Nanobody mutations at the surface of a DnaD domain-containing protein

The target, a DnaD domain-containing protein from Aeribacillus: MLTNELNPSFYEHRNAQYFSLPLYIFNNEYKKDHHESIIEQHLHKNVKNRYFQVPEFVFKEFAKGNLSEVCVWILLTCFYLLHINKRNGFSEGEILQLVMEARKKTCSYPSLKKCFKHCVAELKRSGWIEQKNRLIFLKIF

The starting nanobody, numbered sequentially: QVQLQESGGGLVQAGGSLRLSCAASGSISNANTVGWYRQAPGKQREFVAISFLGLTAYAGSVKGRFTISRDNAKNTVYLQMNSLEPEDTAVYYCNVGLKGQDYWGQGTQVTVSA

The site is largely hydrophobic. The target's strands supply F19 and L21, and its helices supply I25, F59, F62, A63, V72, W73 and L76. The binder meets them mainly with CDR2, assisted by CDR1 and the framework. All structures and binding effects here are a model's informed guesses, computed rather than measured.

Binder I50 rests against target F19 and F59, while binder T56 grazes target L21. What does I50L/T56A do to binding?

Prediction: It enhances binding, and this variant becomes the working design. L50 keeps both aromatic partners, and A56 brushes target S20, L21 and P22. Binder F47 loses a backbone hydrogen bond to target Q17, and binder F52 leaves target L21. Leucine may fit better, but neither mutation can take the credit alone.

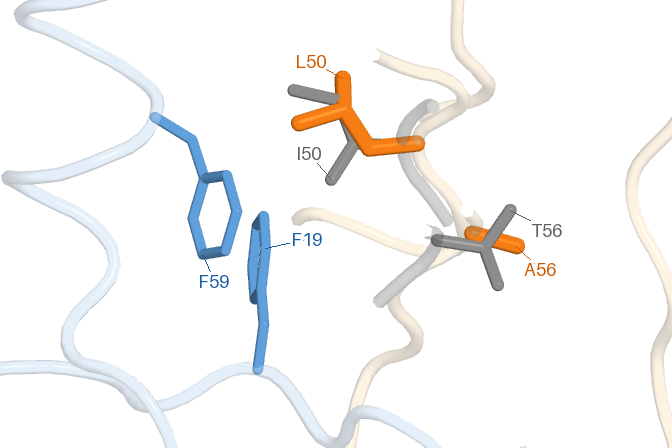
I50L/T56A near target F19 and F59, with the old binder overlaid on the new pose, old side chains gray, new ones orange and target residues blue. Dashes in these pictures mark polar contacts in a single prediction; some don't hold up in repeat predictions, and the text doesn't count them.

Binder L50 lies against target F19 and F59, and binder Q101 has no stable partner. Does L50I/Q101R damage binding?

Prediction: It does; binding suffers. I50 meets the same rings, and R101 only skims target A63. This fits a preference for leucine at 50, though the arginine could also be responsible.

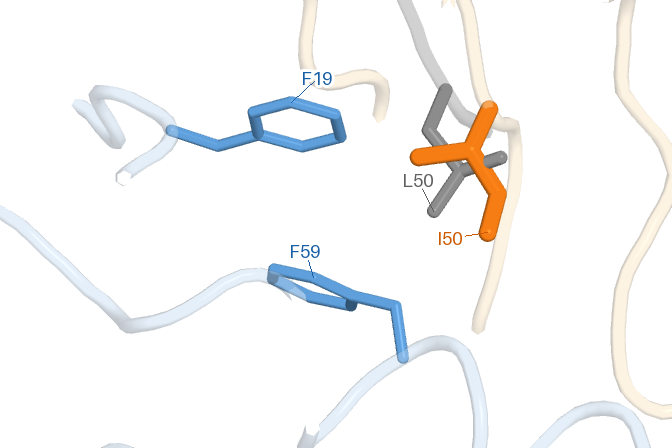
L50I beside target F19 and F59.

Binder N32 touches target F62 and A63 and hydrogen-bonds to the F62 backbone. Does N32R improve, impair or maintain binding?

Prediction: It likely improves binding, and the working design takes it on. R32 keeps those contacts, adds a hydrogen bond to the backbone of target L67 and reaches target G65, although binder F52 loses target F62. Arginine's length plausibly brings the target's loop within reach.

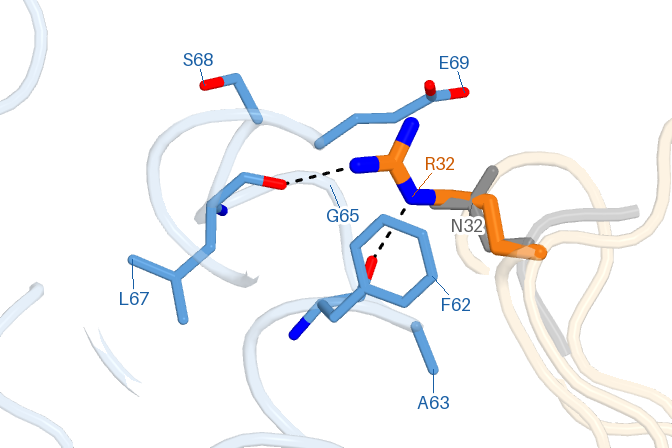
N32R among target F62, A63, G65 and L67.

In the binder's CDR3, neither G97 nor D102 holds a lasting contact. Might G97N/D102E bind more poorly?

Prediction: No; it should bind better, and both mutations are carried forward. N97 settles against target A63, while E102 still has no partner. The added contact is a plausible cause, but the two mutations are not tested apart.

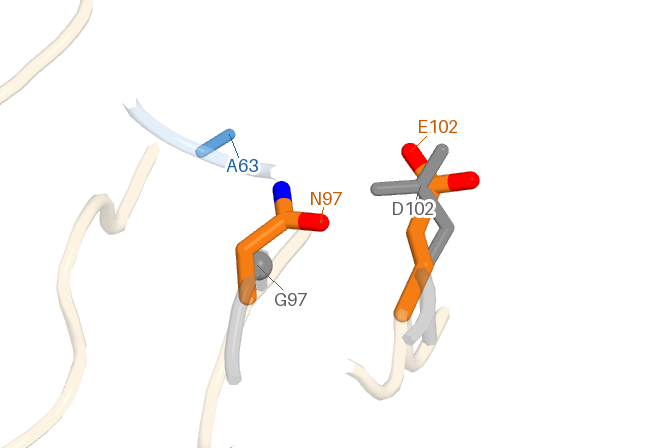
G97N/D102E with target A63.

Binder L53 sits among target F62, E69, V72 and W73. Is L53I bad news for binding?

Prediction: No, it is neutral news, and the working design keeps leucine. I53 meets the same residues, and binder F52 picks up target L21 and V72. This spot seems to accept either aliphatic shape.

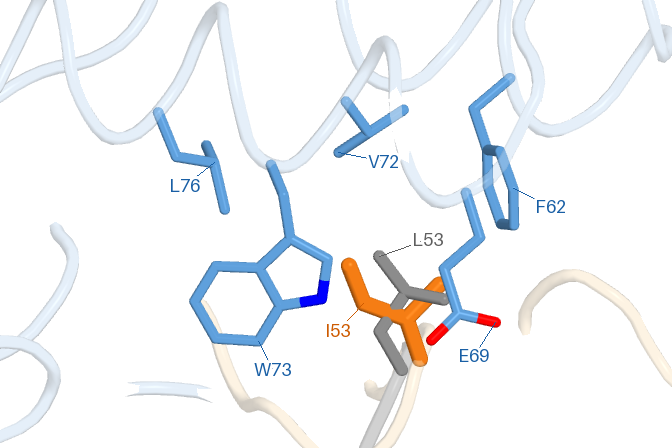
L53I among target F62, E69, V72 and W73.

Binder R32 hydrogen-bonds to the target backbone at F62 and L67, and binder A57 lies on target F19 and L21. What does R32M/A57D do to binding?

Prediction: It impairs binding severely. The binder adopts another pose, with M32 on target F19 and F59 and D57 hydrogen-bonded to target Y24. A carboxylate is probably costly to bury on the hydrophobic strand, though losing arginine may contribute.

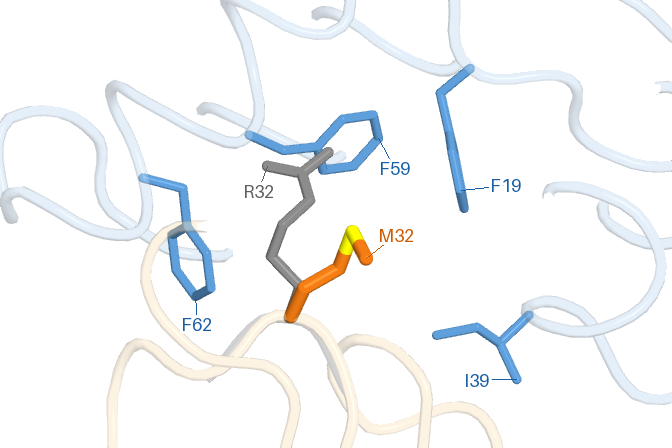
R32M near target F19, F59 and F62, with the old binder overlaid on the new pose.

Binder L50 contacts target F19 and F59, while binder A56 lightly touches target S20, L21 and P22. Does L50F/A56F damage binding?

Prediction: It does; binding weakens. F50 makes no lasting contact and F56 remains peripheral, although binder F52 gains target L21. The lost packing at 50 is the likelier cause.

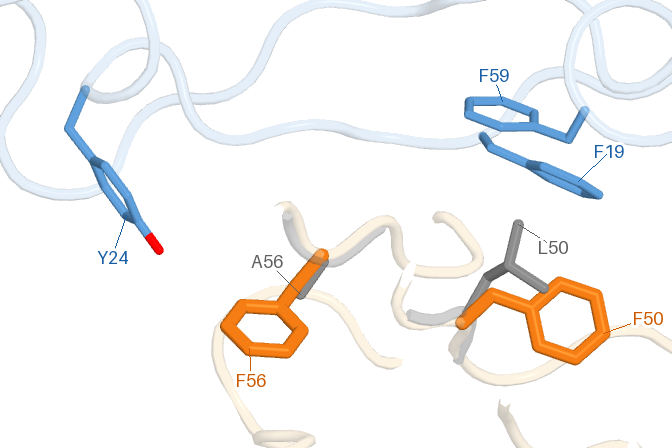
L50F/A56F near target F19, Y24 and F59.

Binder L53 nestles against target F62, E69, V72 and W73, and binder Y58 pairs backbone to backbone with target S20. Does L53S/Y58G improve, impair or maintain binding?

Prediction: It likely impairs binding greatly. S53 hydrogen-bonds to target E69, W73 and R103 but gives up F62 and V72. G58 keeps the backbone pairing, while other contacts shift, with binder R32 losing target A63 and G65. New polar bonds may not repay lost hydrophobic burial, and glycine may also loosen the binder's strand.

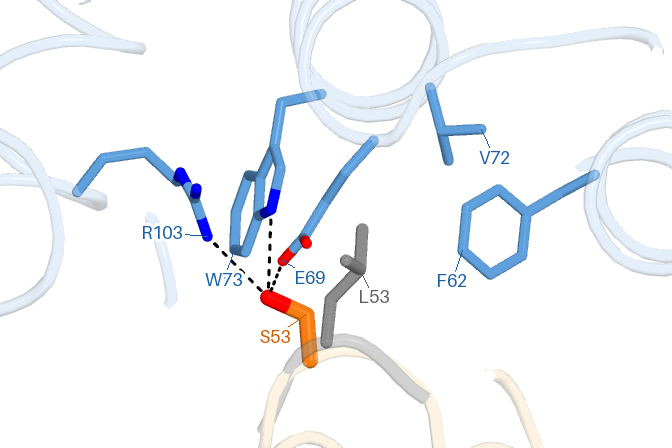
L53S with target F62, E69, W73 and R103.

Binder L50 covers target F19 and F59, and binder L53 covers target F62, E69, V72 and W73. Might L50Y/L53F bind more poorly?

Prediction: Yes, poorer binding is expected. Both rings keep the leucines' partners, but binder F52 loses target L76. The extra bulk may keep CDR2 from seating closely.

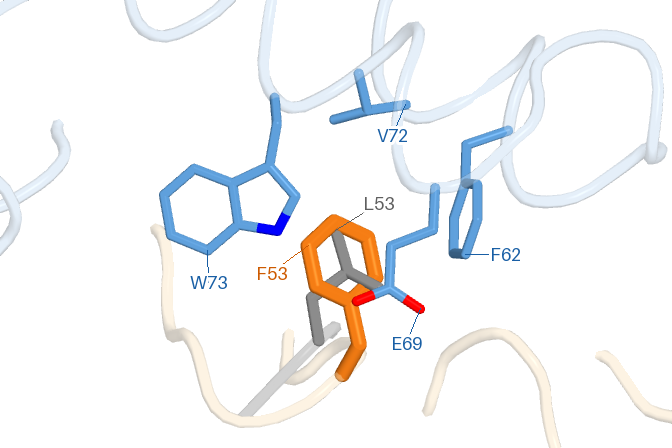
L53F among target F62, E69, V72 and W73.

Binder T33 leans on target F62 and A63, and binder L55 on target I25 and W73. Is T33D/L55I bad news?

Prediction: Yes, binding suffers. D33 only grazes target A63, I55 keeps its partners, and binder R32 loses target G65. A charge beside nonpolar residues is a reasonable suspect, although isoleucine's branching may matter too.

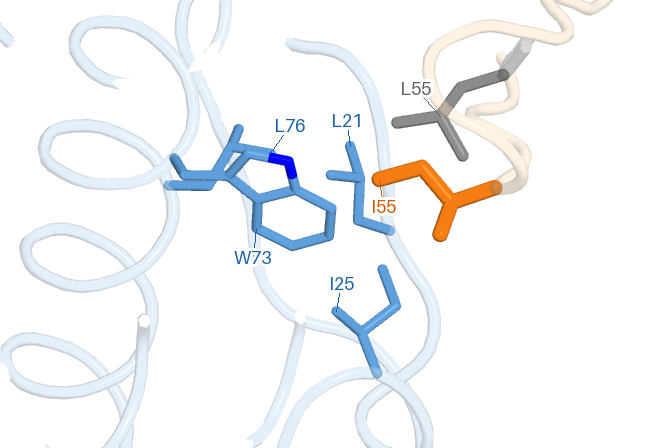
L55I near target L21, I25, W73 and L76.

Stay with binder L55, against target I25 and W73. What does L55F alone do to binding?

Prediction: It impairs binding sharply. F55 touches the same residues, so the contacts do not explain the drop. Perhaps a rigid ring fits poorly where leucine sits comfortably.

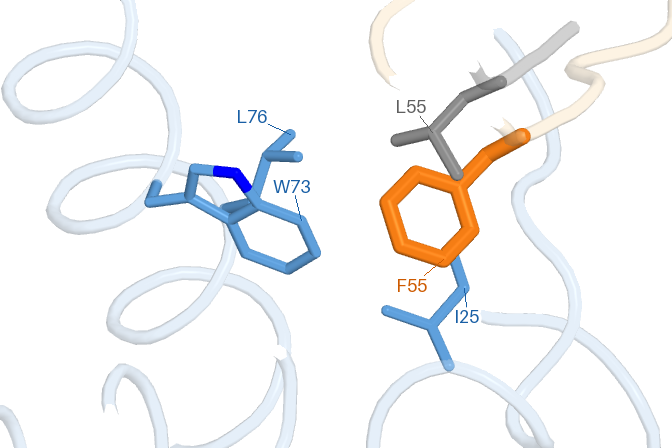
L55F beside target I25, W73 and L76.

Binder N97 rests on target A63. Does N97V damage binding?

Prediction: It doesn't; binding is stable, and the working design retains N97. Valine also contacts target A63, which suggests that the amide is dispensable here.

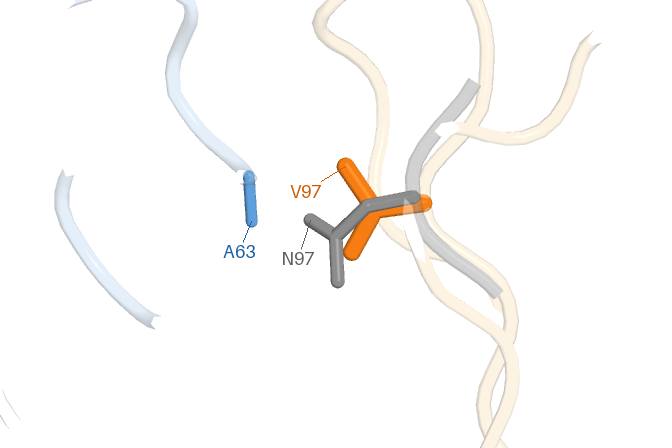
N97V beside target A63.

Binder F52 presses against target F59 and L76. Does F52W improve, impair or maintain binding?

Prediction: It likely impairs binding by a wide margin. W52 keeps both partners and adds target L21 and F62. Touching more residues need not mean fitting better, and the larger indole may crowd the middle of the interface.

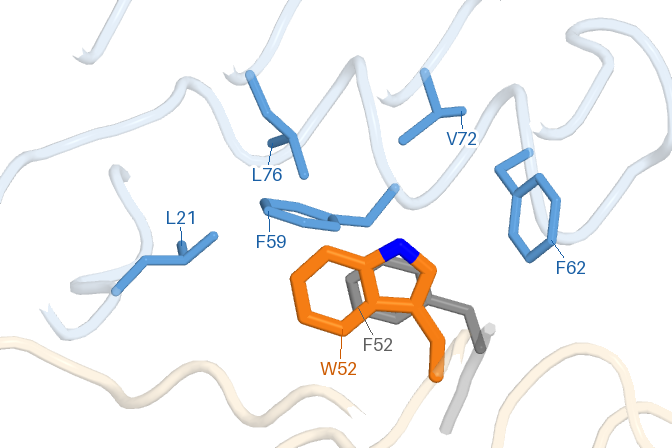
F52W among target L21, F59, F62 and L76.

Binder L50 meets target F19 and F59, and binder A57 meets target F19 and L21. Might L50H/A57F bind more poorly?

Prediction: Yes, far poorer binding is expected. Both positions keep their partners, but binder F52 loses target L76, and binder G64 loses its backbone hydrogen bond to target Y51. Polarity at 50, bulk at 57 or both could be unsettling the fit.

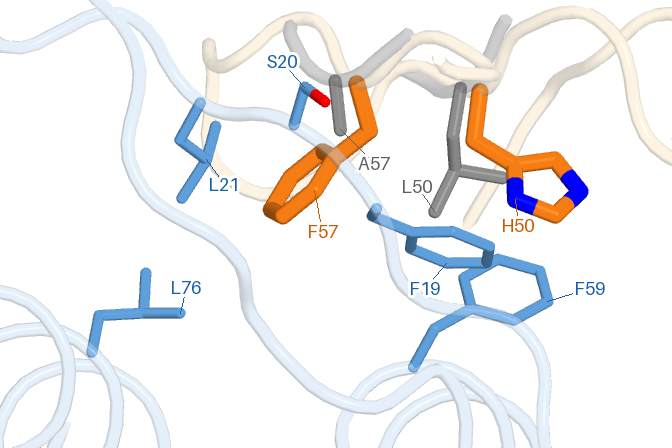
L50H/A57F near target F19, L21, F59 and L76.

Binder R32 bonds to the target backbone at F62 and L67 and touches target F62, A63 and G65. Is going back with R32N bad news?

Prediction: No, binding is about the same, and R32 stays. N32 keeps target F62 and A63 but gives up G65 and L67. Arginine's earlier advantage does not show here, perhaps because the binder now carries G97N/D102E; the contacts do not settle it.

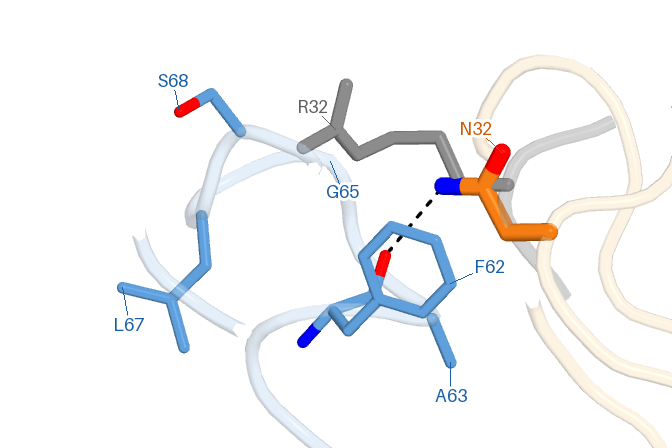
R32N among target F62, A63, G65 and L67.

Return to binder L53, bordered by target F62, E69, V72 and W73. What does L53W do to binding?

Prediction: It impairs binding heavily. W53 keeps those neighbors, but binder R32, T33 and F52 lose target G65, A63 and L76, respectively. The large ring probably props the surrounding interface apart.

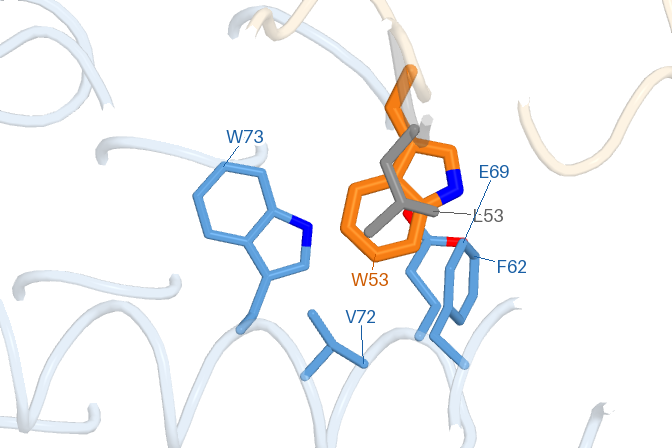
L53W among target F62, E69, V72 and W73.

Binder R32 hydrogen-bonds to the target backbone at F62 and L67, as binder Y58 does at target S20. Does R32F/Y58D damage binding?

Prediction: It does; binding suffers greatly. The pose changes, with F32 on target F62, E69, V72 and W73, and D58 has no lasting contact. The new ring may compete for the patch that binder L53 occupied, or aspartate may disturb the strand pairing.

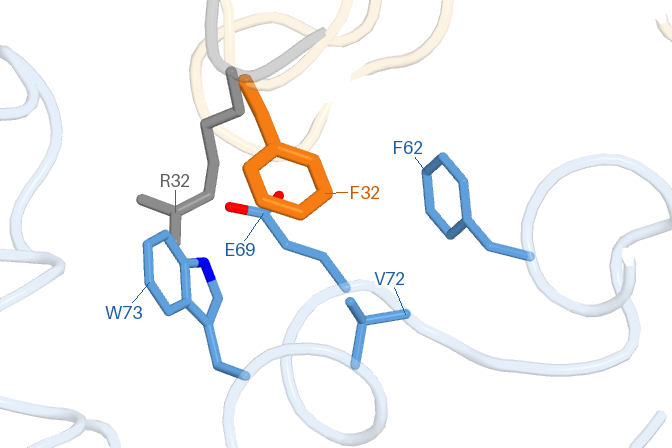
R32F with target F62, E69, V72 and W73, with the old binder overlaid on the new pose.

The best design overall carries N32R/I50L/T56A/G97N/D102E. It is predicted to bind far better than the start, with a confidently modelled interface.

Its sequence: QVQLQESGGGLVQAGGSLRLSCAASGSISNARTVGWYRQAPGKQREFVALSFLGLAAYAGSVKGRFTISRDNAKNTVYLQMNSLEPEDTAVYYCNVNLKGQEYWGQGTQVTVSA

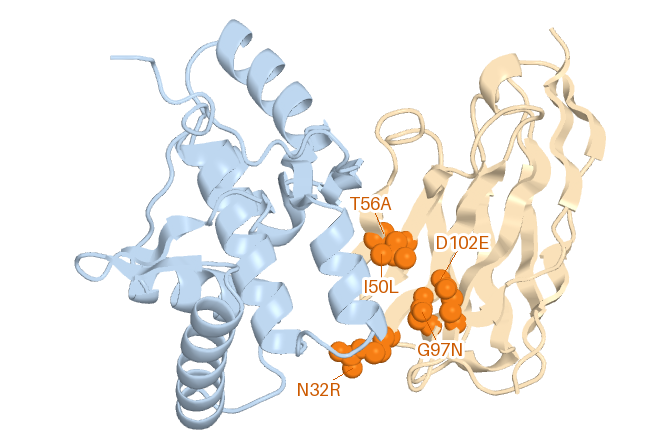
The final complex, with the target pale blue, the binder pale orange and side chains that differ from the start as orange spheres.

So what does this target want from a binder? The predictions favor a hydrophobic CDR2 of closely matched size: L50 on target F19 and F59, F52 on target F59 and L76, leucine or isoleucine at 53 against target F62, V72 and W73, L55 on target I25 and W73, and a small A57 over target F19 and L21.

Around that core, the favored design pairs binder Y58 with the backbone of target S20, offers a hydrogen-bond donor at binder 32 to the backbone of target F62, and sets binder T33 and either asparagine or valine at 97 against target A63.

The predictions argue most clearly against extra bulk in the binder: tryptophan at 52 or 53, and phenylalanine at 55. With less certainty, because the mutations come in pairs, they also disfavor rings at 50 or 57, serine or phenylalanine at 53, glycine at 58, and aspartate at 33, 57 or 58.